# Fitting an antibody to a charged surface of a FaeA-like protein

This site on the FaeA-like protein from Erwiniaceae posed a problem of mixed chemistry. Its helices placed acidic and basic side chains beside hydrophobic ones, while a neighbouring loop exposed backbone groups. An antibody had to cover the nonpolar surface while compensating polar groups for the water they lost.

Target sequence: MRDNCIKNAKRKISVDKVIRAINEFFEESGSNNASSISASTRDIANRSELSIYNARHILIKLEQEGVITSFKKENSKSLYWNKTGAFKG

Starting antibody Fv: VH: QVQLVQSGAEVKKPGSSVKVSCKASGYTLDSFNASWVRQAPGQGLEYLGIILTLNGNTNYNEKFKGRVTITADKSTSTAYMELSSLRSEDTAVYYCARFIVKRRAYEGAMGVWGQGTMVTVSS VL: DVVMTQSPLSLPVTLGQPASISCRSSQSLLDSNGKTYLYWFQQRPGQSPRRLIYEVSNRDSGVPDRFSGSGSGTDFTLKISRVEAEDVGVYYCMQELNGTQTFGQGTKLEIK

A model of the two together, with the target as the first chain:
Amino acid sequence: MRDNCIKNAKRKISVDKVIRAINEFFEESGSNNASSISASTRDIANRSELSIYNARHILIKLEQEGVITSFKKENSKSLYWNKTGAFKG
Amino acid sequence: QVQLVQSGAEVKKPGSSVKVSCKASGYTLDSFNASWVRQAPGQGLEYLGIILTLNGNTNYNEKFKGRVTITADKSTSTAYMELSSLRSEDTAVYYCARFIVKRRAYEGAMGVWGQGTMVTVSS
Amino acid sequence: DVVMTQSPLSLPVTLGQPASISCRSSQSLLDSNGKTYLYWFQQRPGQSPRRLIYEVSNRDSGVPDRFSGSGSGTDFTLKISRVEAEDVGVYYCMQELNGTQTFGQGTKLEIK
């Protein structure tokens, strides 16, 4: 198998892990009310079993696709992520 | 300022297929989405499907499942929509659209639209 | 599938008067994250659609402030406070829950 084919397959697997992790986070955290629900990059990395750097790279790409958004909380070094209407788990 | 430029008008016979292209220009993204919507003459807007290029995942309107195929070429920032087994009622203008993407200030679906591609299906 | 129903389907309006377009969804458009995925589009004669409002009430850049969106759950409204000649066209609501998009039938706005 060509090196490009292997890289593409590994990338697809990693992206699918991140999408699954996002879906599970928001399903499990499904607040019935009040609180704004968001996942940190570390939350996603842990659930997807990826390094934080790999997870962040994928999350930035997913934001470019428009399926998630990012923001920073006051006094935090971490980015936090939320779904958009385009997200499909 | 991203622009979406679609391929030119097509005339097709019933039972054939059509493939419409949609190229993003104005800046480069190595990951993008493309939604496809059609409009028959004098009718409303009808969603066909979407592709996310990062993982290749697609979602299709159930009405068109089995006849529509959406693909993309990341190296050329081009999305494609193919509709098979064409009928006269598939005569429509076909649009592509994508999200306006602002880092940390996302504004949602279909903020940028292509110019449309007229597809005429007649015997 | 979510069904989007607009009313009226035809809306003749006197220039300078207000206009109101209703959109109802067959199920709530509120996601568990507190966002509501309801959008409004304008299509002028002979042109591609243009987004006016995203997520119920937020105007797109360059959209005049005479356009406003409101609503929640299943009931939504687009209002034009003073109709101008350039507002002639067809207006569509659209939902985007779980990545699947559905348009209303459209409301044709005409100057009478």

All structures and outcomes here were computed predictions, not laboratory measurements. The prefixes H: and L: mark the antibody's heavy and light chains, and unprefixed residues belong to the target. Numbering is sequential along each chain.

## H:S31R

In CDR-H1, H:Ser31 lay against Glu65 and hydrogen-bonded to it. The arginine mutant scored below the starting design. It could not be placed reliably on the target, but arginine may have been too bulky for this close approach to the helix.

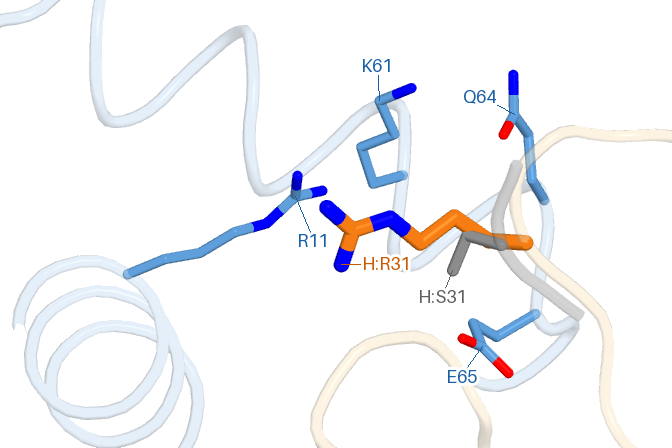
H:S31R overlaid on the earlier pose near Lys61, Gln64 and Glu65, with the old side chain gray, the new one orange and target residues blue. Here and below, any dashes link polar atoms that lie close in one sampled model; some don't hold up in repeat predictions, and the text doesn't count them.

## H:L54R + L:E96S

H:Leu54 in CDR-H2 nestled among Val15, Lys61, Leu62 and Glu65, its backbone bonded to Glu65, while L:Glu96 in CDR-L3 touched Gly85 and Ala86. The pair was predicted to impair binding, and its geometry was uncertain. Burying a charge in leucine's partly hydrophobic niche was a plausible cost, although neither mutation was tested alone.

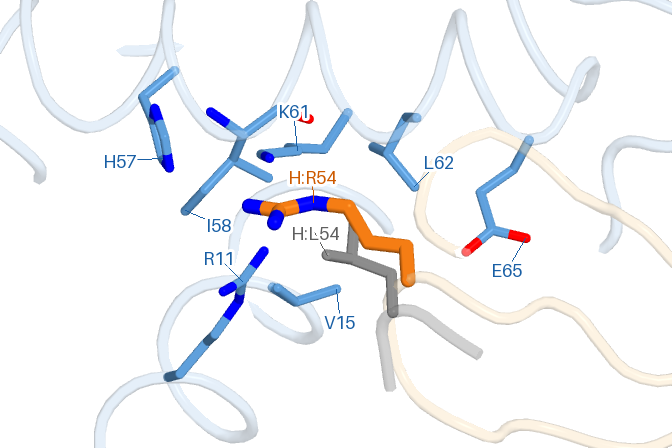
H:L54R overlaid on the earlier pose, with Val15, Lys61, Leu62 and Glu65.

## L:Y37E

L:Tyr37 in CDR-L1 rested on the loop residues Thr84 and Gly85. With glutamate there, the mutant scored below the start. No dependable complex emerged, but a carboxylate was probably a poor substitute for a broad ring against this loop.

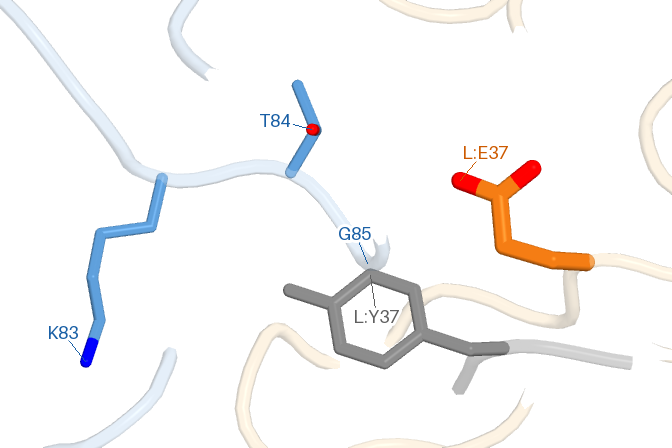
L:Y37E beside Lys83, Thr84 and Gly85.

## H:L54W + L:Y37Q

This mutant enlarged the leucine that met Val15 and Leu62 and replaced the tyrosine covering Thr84 and Gly85. Predicted binding was impaired, and the orientation remained unsettled. Crowding by tryptophan, loss of the tyrosine ring, or both could have been responsible.

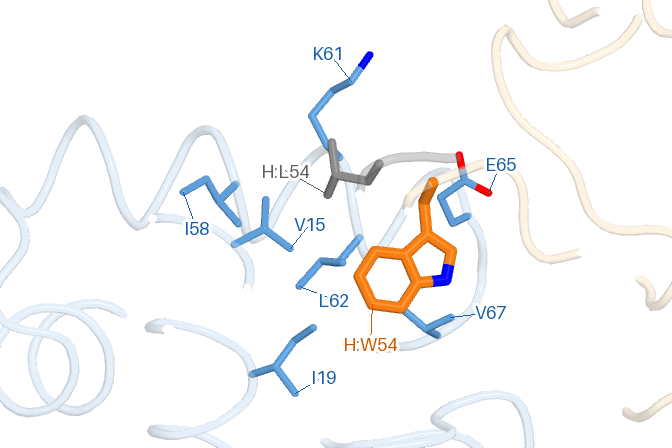
H:L54W among Val15, Ile19, Leu62 and Glu65.

## H:R104G

H:Arg104 in CDR-H3 contacted Ser70 and held its positive charge near Lys72. Glycine was predicted to improve binding, making this the best design so far. It only grazed Ser70, suggesting that relief from repulsion outweighed the lost packing.

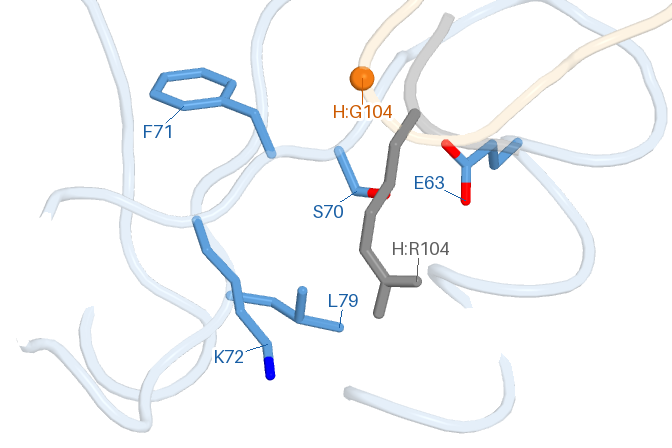
H:R104G near Glu63, Ser70 and Lys72.

## H:L52R + L:N98I

H:Leu52 in CDR-H2 leaned on Val67, and L:Asn98 in CDR-L3 shared a backbone hydrogen bond with Gly85. The double mutant scored below the best design so far. Its contacts could not be trusted; a charge beside Val67 may have been unfavourable, but the isoleucine could also have contributed.

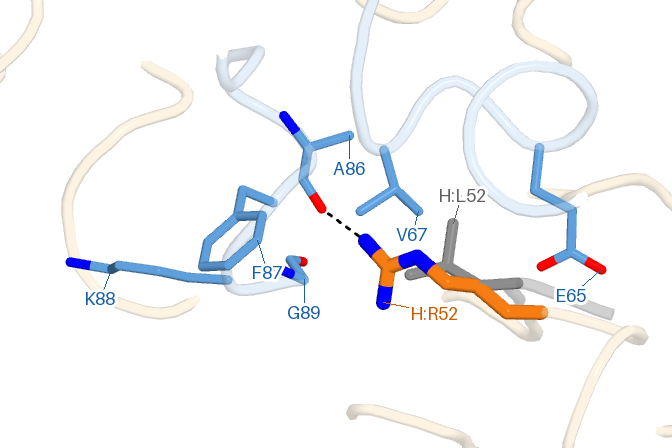
H:L52R near Glu65, Val67 and Ala86.

## H:L52F + H:N57R

Here the leucine against Val67 became phenylalanine, and H:Asn57, a CDR-H2 residue without a consistent partner, became arginine. Together they were predicted to improve binding, and both were carried forward. H:Phe52 spread across Glu65, Val67 and Ala86, while H:Arg57 reached Ile19 and formed a salt bridge with Glu65. L:Asn33 also gained packing against Lys83. Broader coverage and charge pairing were both credible explanations, but their shares could not be separated.

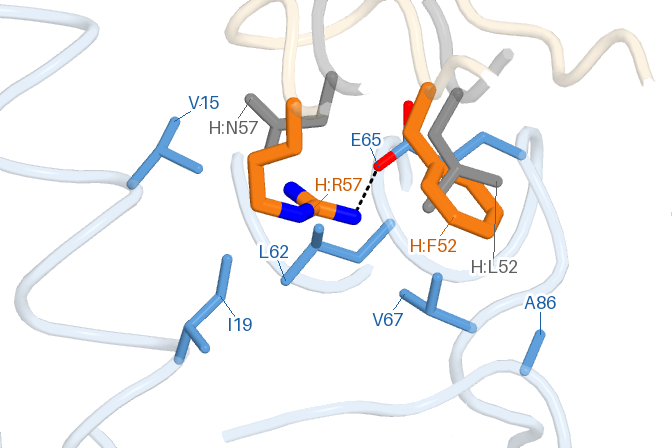
H:L52F + H:N57R with Ile19, Glu65, Val67 and Ala86.

## H:D30R + H:R103K

H:Asp30 in CDR-H1 formed a salt bridge with Lys61, and H:Arg103 in CDR-H3 lay against Glu63 and Leu79. This mutant scored far below the best design so far and lacked a credible docked arrangement. Charge reversal opposite Lys61 seemed the likelier cause, though the more conservative lysine was not tested separately.

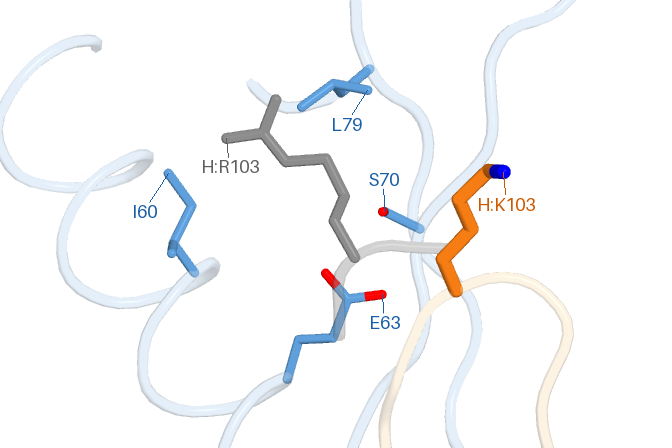
H:R103K overlaid on the earlier pose near Glu63 and Leu79.

## H:V101T + L:E96T

H:Val101 in CDR-H3 touched Glu63, while L:Glu96 met Gly85 and Ala86. Threonine at both positions was predicted to impair binding severely. Without a reliable structure, added polarity at the first and shorter reach at the second remained only possible reasons.

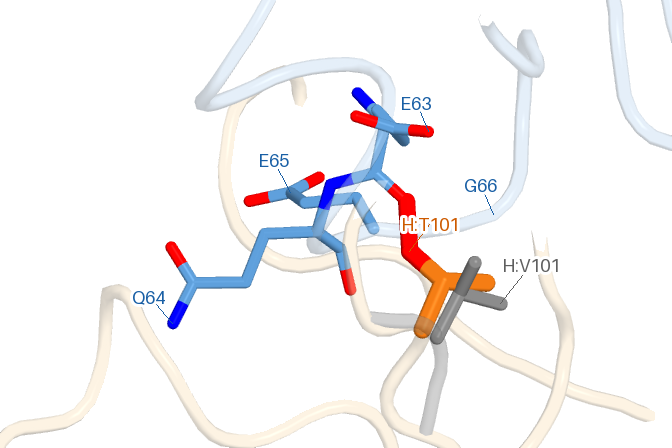
H:V101T beside Glu63, Gln64 and Gly66.

## L:D31H

L:Asp31 in CDR-L1 made a salt bridge with Lys83. Histidine scored above the best design so far and was retained. It settled against Thr84 and hydrogen-bonded to that residue's backbone. H:Phe99 gained contact with Ala86 and H:Tyr106 with Gly66, whereas H:Phe52 left Ala86, and L:Ser32 and L:Asn33 lost contacts with Lys83. A closer fit to the loop may have been worth more than the ion pair.

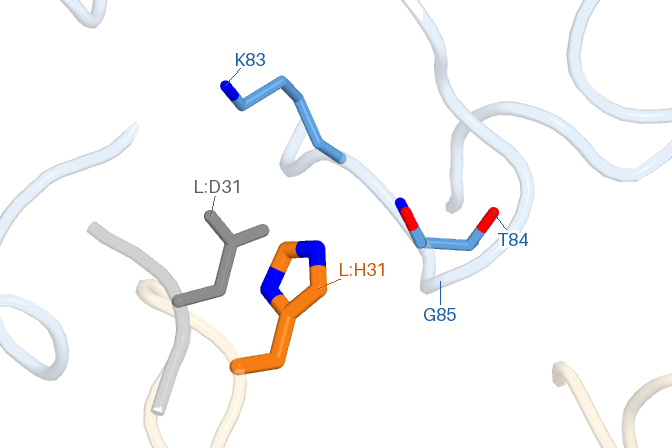
L:D31H beside Lys83, Thr84 and Gly85.

## H:S31G

By this stage H:Ser31 touched Lys61 and hydrogen-bonded to its backbone and to Glu65. Glycine left predicted binding essentially unchanged and was not adopted. It merely brushed Gln64 and Glu65, but new contacts, including a salt bridge from H:Asp30 to Arg11, may have compensated. Taken with the arginine mutant, this suggested that small size mattered more than the hydroxyl.

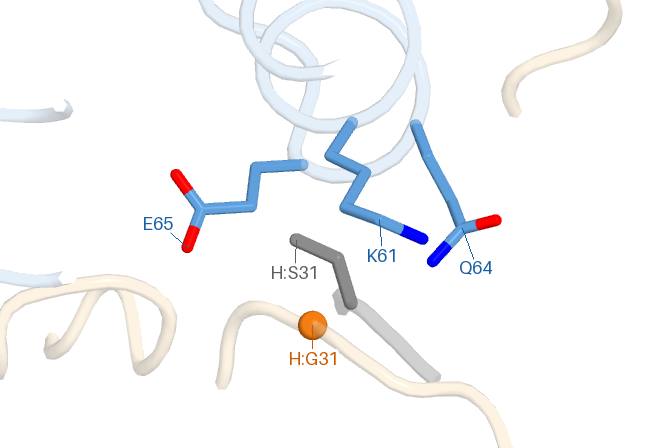
H:S31G near Lys61, Gln64 and Glu65.

## H:N59M

H:Asn59 in CDR-H2 made only glancing contact with Lys88. Methionine scored below the best design so far. It engaged Lys88 no more closely, and H:Phe52 regained Ala86, so the contacts did not explain the decline.

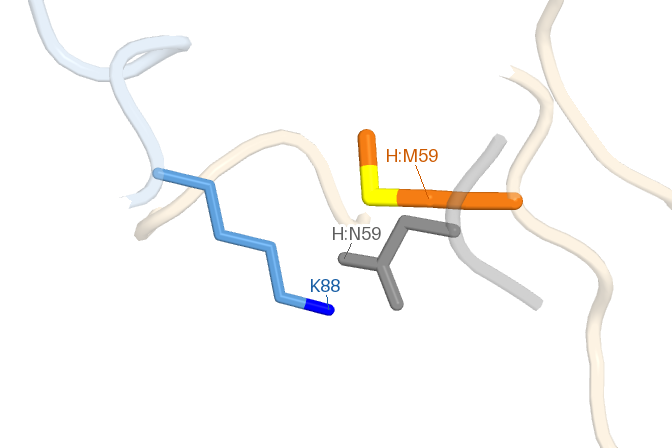
H:N59M beside Lys88.

## H:N55D

H:Asn55 in CDR-H2 rested on Val15 and hydrogen-bonded to Asp16. The aspartate mutant scored about level with the best design so far and was set aside. It touched Lys12 and Val15 but lost the Asp16 bond; H:Arg57 left Ile19, and H:Phe52 recovered Ala86. These gains and losses may have cancelled.

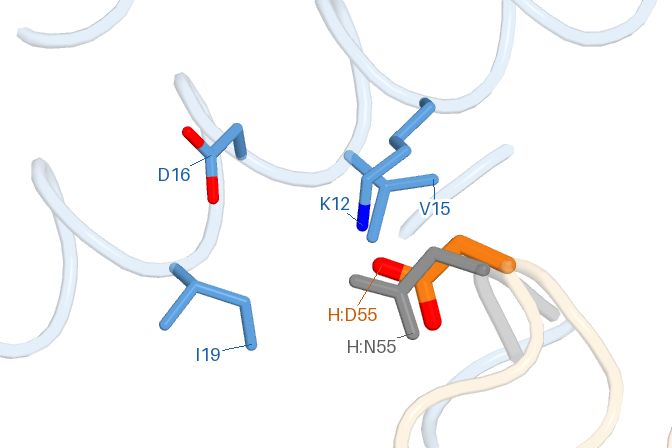
H:N55D with Lys12, Val15, Asp16 and Ile19.

## H:F32N + H:N55E

H:Phe32 in CDR-H1 scarcely reached Glu65, whereas H:Asn55 engaged Val15 and Asp16. Replacing both was predicted to impair binding greatly. H:Asn32 had no stable partner, and H:Glu55 lay against Arg11 and Val15. Despite new packing elsewhere, H:Ser31 lost its hydrogen bonds to Lys61 and Glu65, and H:Asn33 its bond to the Glu65 backbone. The phenylalanine may have braced CDR-H1, although an effect of glutamate could not be excluded.

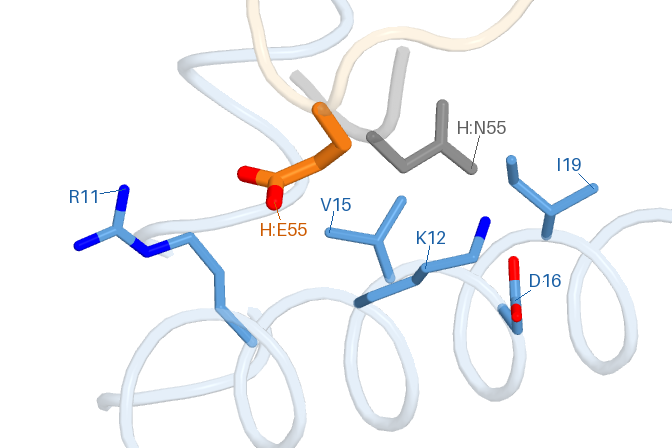
H:N55E near Arg11, Lys12, Val15 and Asp16.

## H:G104Q

H:Gly104 hydrogen-bonded to Glu63 through its backbone. Glutamine made no appreciable difference to predicted binding, so glycine stayed. The mutant kept that bond and restored packing against Ser70, supporting the inference that arginine's drawback here had been its charge.

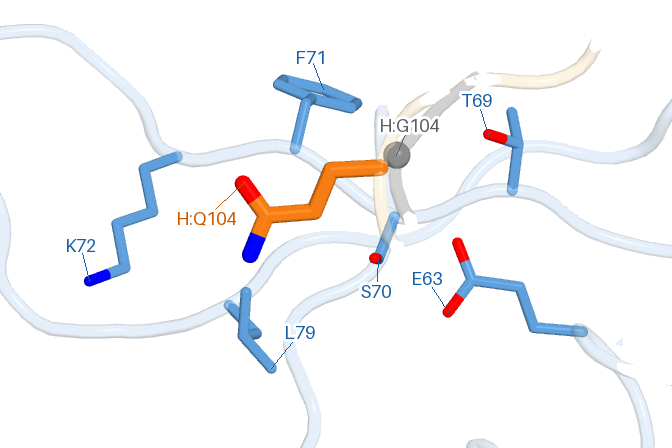
H:G104Q near Glu63, Ser70 and Lys72.

## H:R57S + H:Y106G

H:Arg57 contacted Ile19 and paired with Glu65, while H:Tyr106 in CDR-H3 covered Gly66 and Thr84. Shortening both gave a mutant that scored far below the best design so far. Its placement was unresolved, plausibly because support had been removed from separate parts of the site at once.

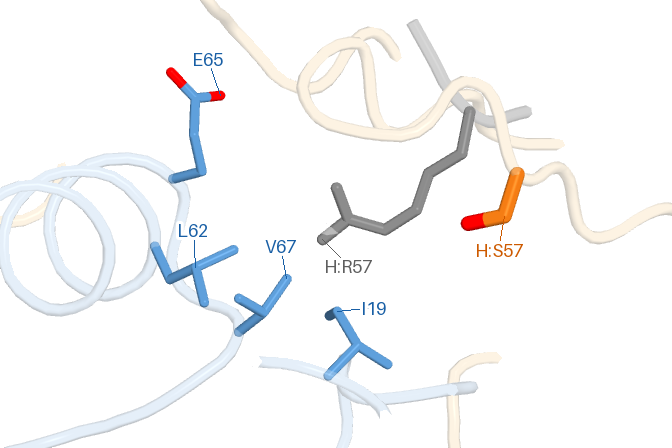
H:R57S with Ile19, Leu62, Glu65 and Val67.

## H:G56E + L:Q101Y

Neither H:Gly56 in CDR-H2 nor L:Gln101 in CDR-L3 had a persistent target contact. The pair was predicted to improve binding and was kept. H:Glu56 lay along Lys12 and formed a salt bridge with it, while L:Tyr101 only skimmed Ala86. The ion pair offered the more evident explanation, though no mutant isolated it.

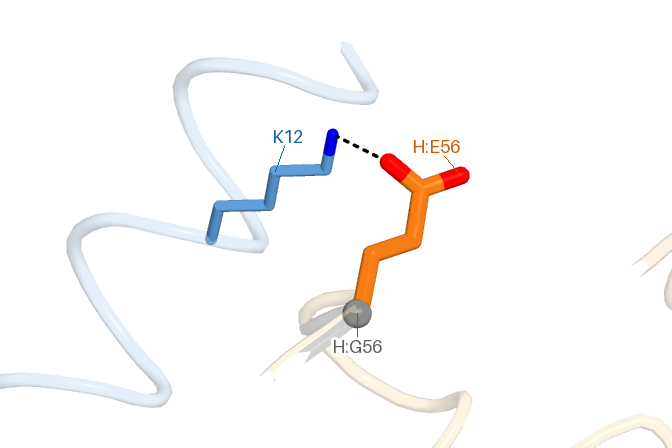
H:G56E beside Lys12.

## The resulting design and the target's preferences

The best design overall carried H:L52F + H:G56E + H:N57R + H:R104G + L:D31H + L:Q101Y. It scored far above the start, with a confidently modelled interface.

Final sequence: VH: QVQLVQSGAEVKKPGSSVKVSCKASGYTLDSFNASWVRQAPGQGLEYLGIIFTLNERTNYNEKFKGRVTITADKSTSTAYMELSSLRSEDTAVYYCARFIVKRGAYEGAMGVWGQGTMVTVSS VL: DVVMTQSPLSLPVTLGQPASISCRSSQSLLHSNGKTYLYWFQQRPGQSPRRLIYEVSNRDSGVPDRFSGSGSGTDFTLKISRVEAEDVGVYYCMQELNGTYTFGQGTKLEIK

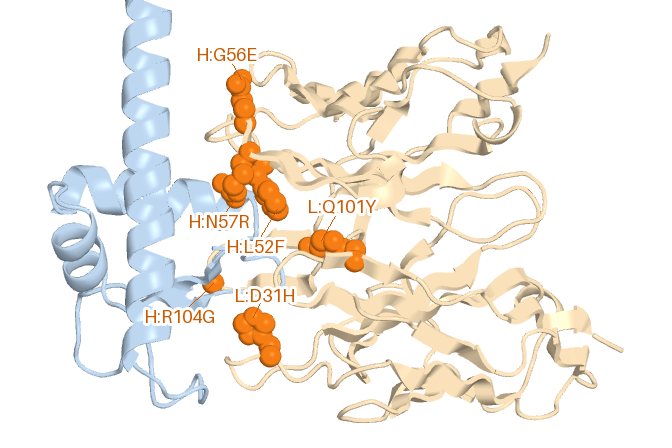
The final complex, with the target pale blue, the antibody pale orange and side chains that differ from the start as orange spheres.

Along the helices, the predictions favoured hydrophobic packing bordered by complementary charges. H:Leu54 covered Val15 and Leu62, H:Phe52 covered Val67, and H:Arg57 reached Ile19, although its salt bridge was absent from the final model. Glu65 received hydrogen bonds from H:Ser31, H:Asn33 and the CDR-H2 backbone. Around this centre, acidic H:Asp30 and H:Glu56 paired with Lys61 and Lys12, and basic H:Arg103 with Glu63. A small residue suited H:31, and an uncharged one suited H:104.

At the loop from Thr84 to Ala86, the favoured design combined aromatic cover from L:Tyr37, H:Phe99 and H:Tyr106 with backbone hydrogen bonds from CDR-L3. Histidine was preferred to aspartate at L:31, though its Thr84 contacts did not persist in the final model.

Single mutations argued against arginine at H:31 or H:104, glutamate at L:37 and methionine at H:59. Less certainly, because the evidence came from pairs, the predictions discouraged positive charge at H:30, H:52 or H:54, extra bulk at H:54, and replacement of H:Phe32, H:Val101, H:Tyr106 or L:Glu96.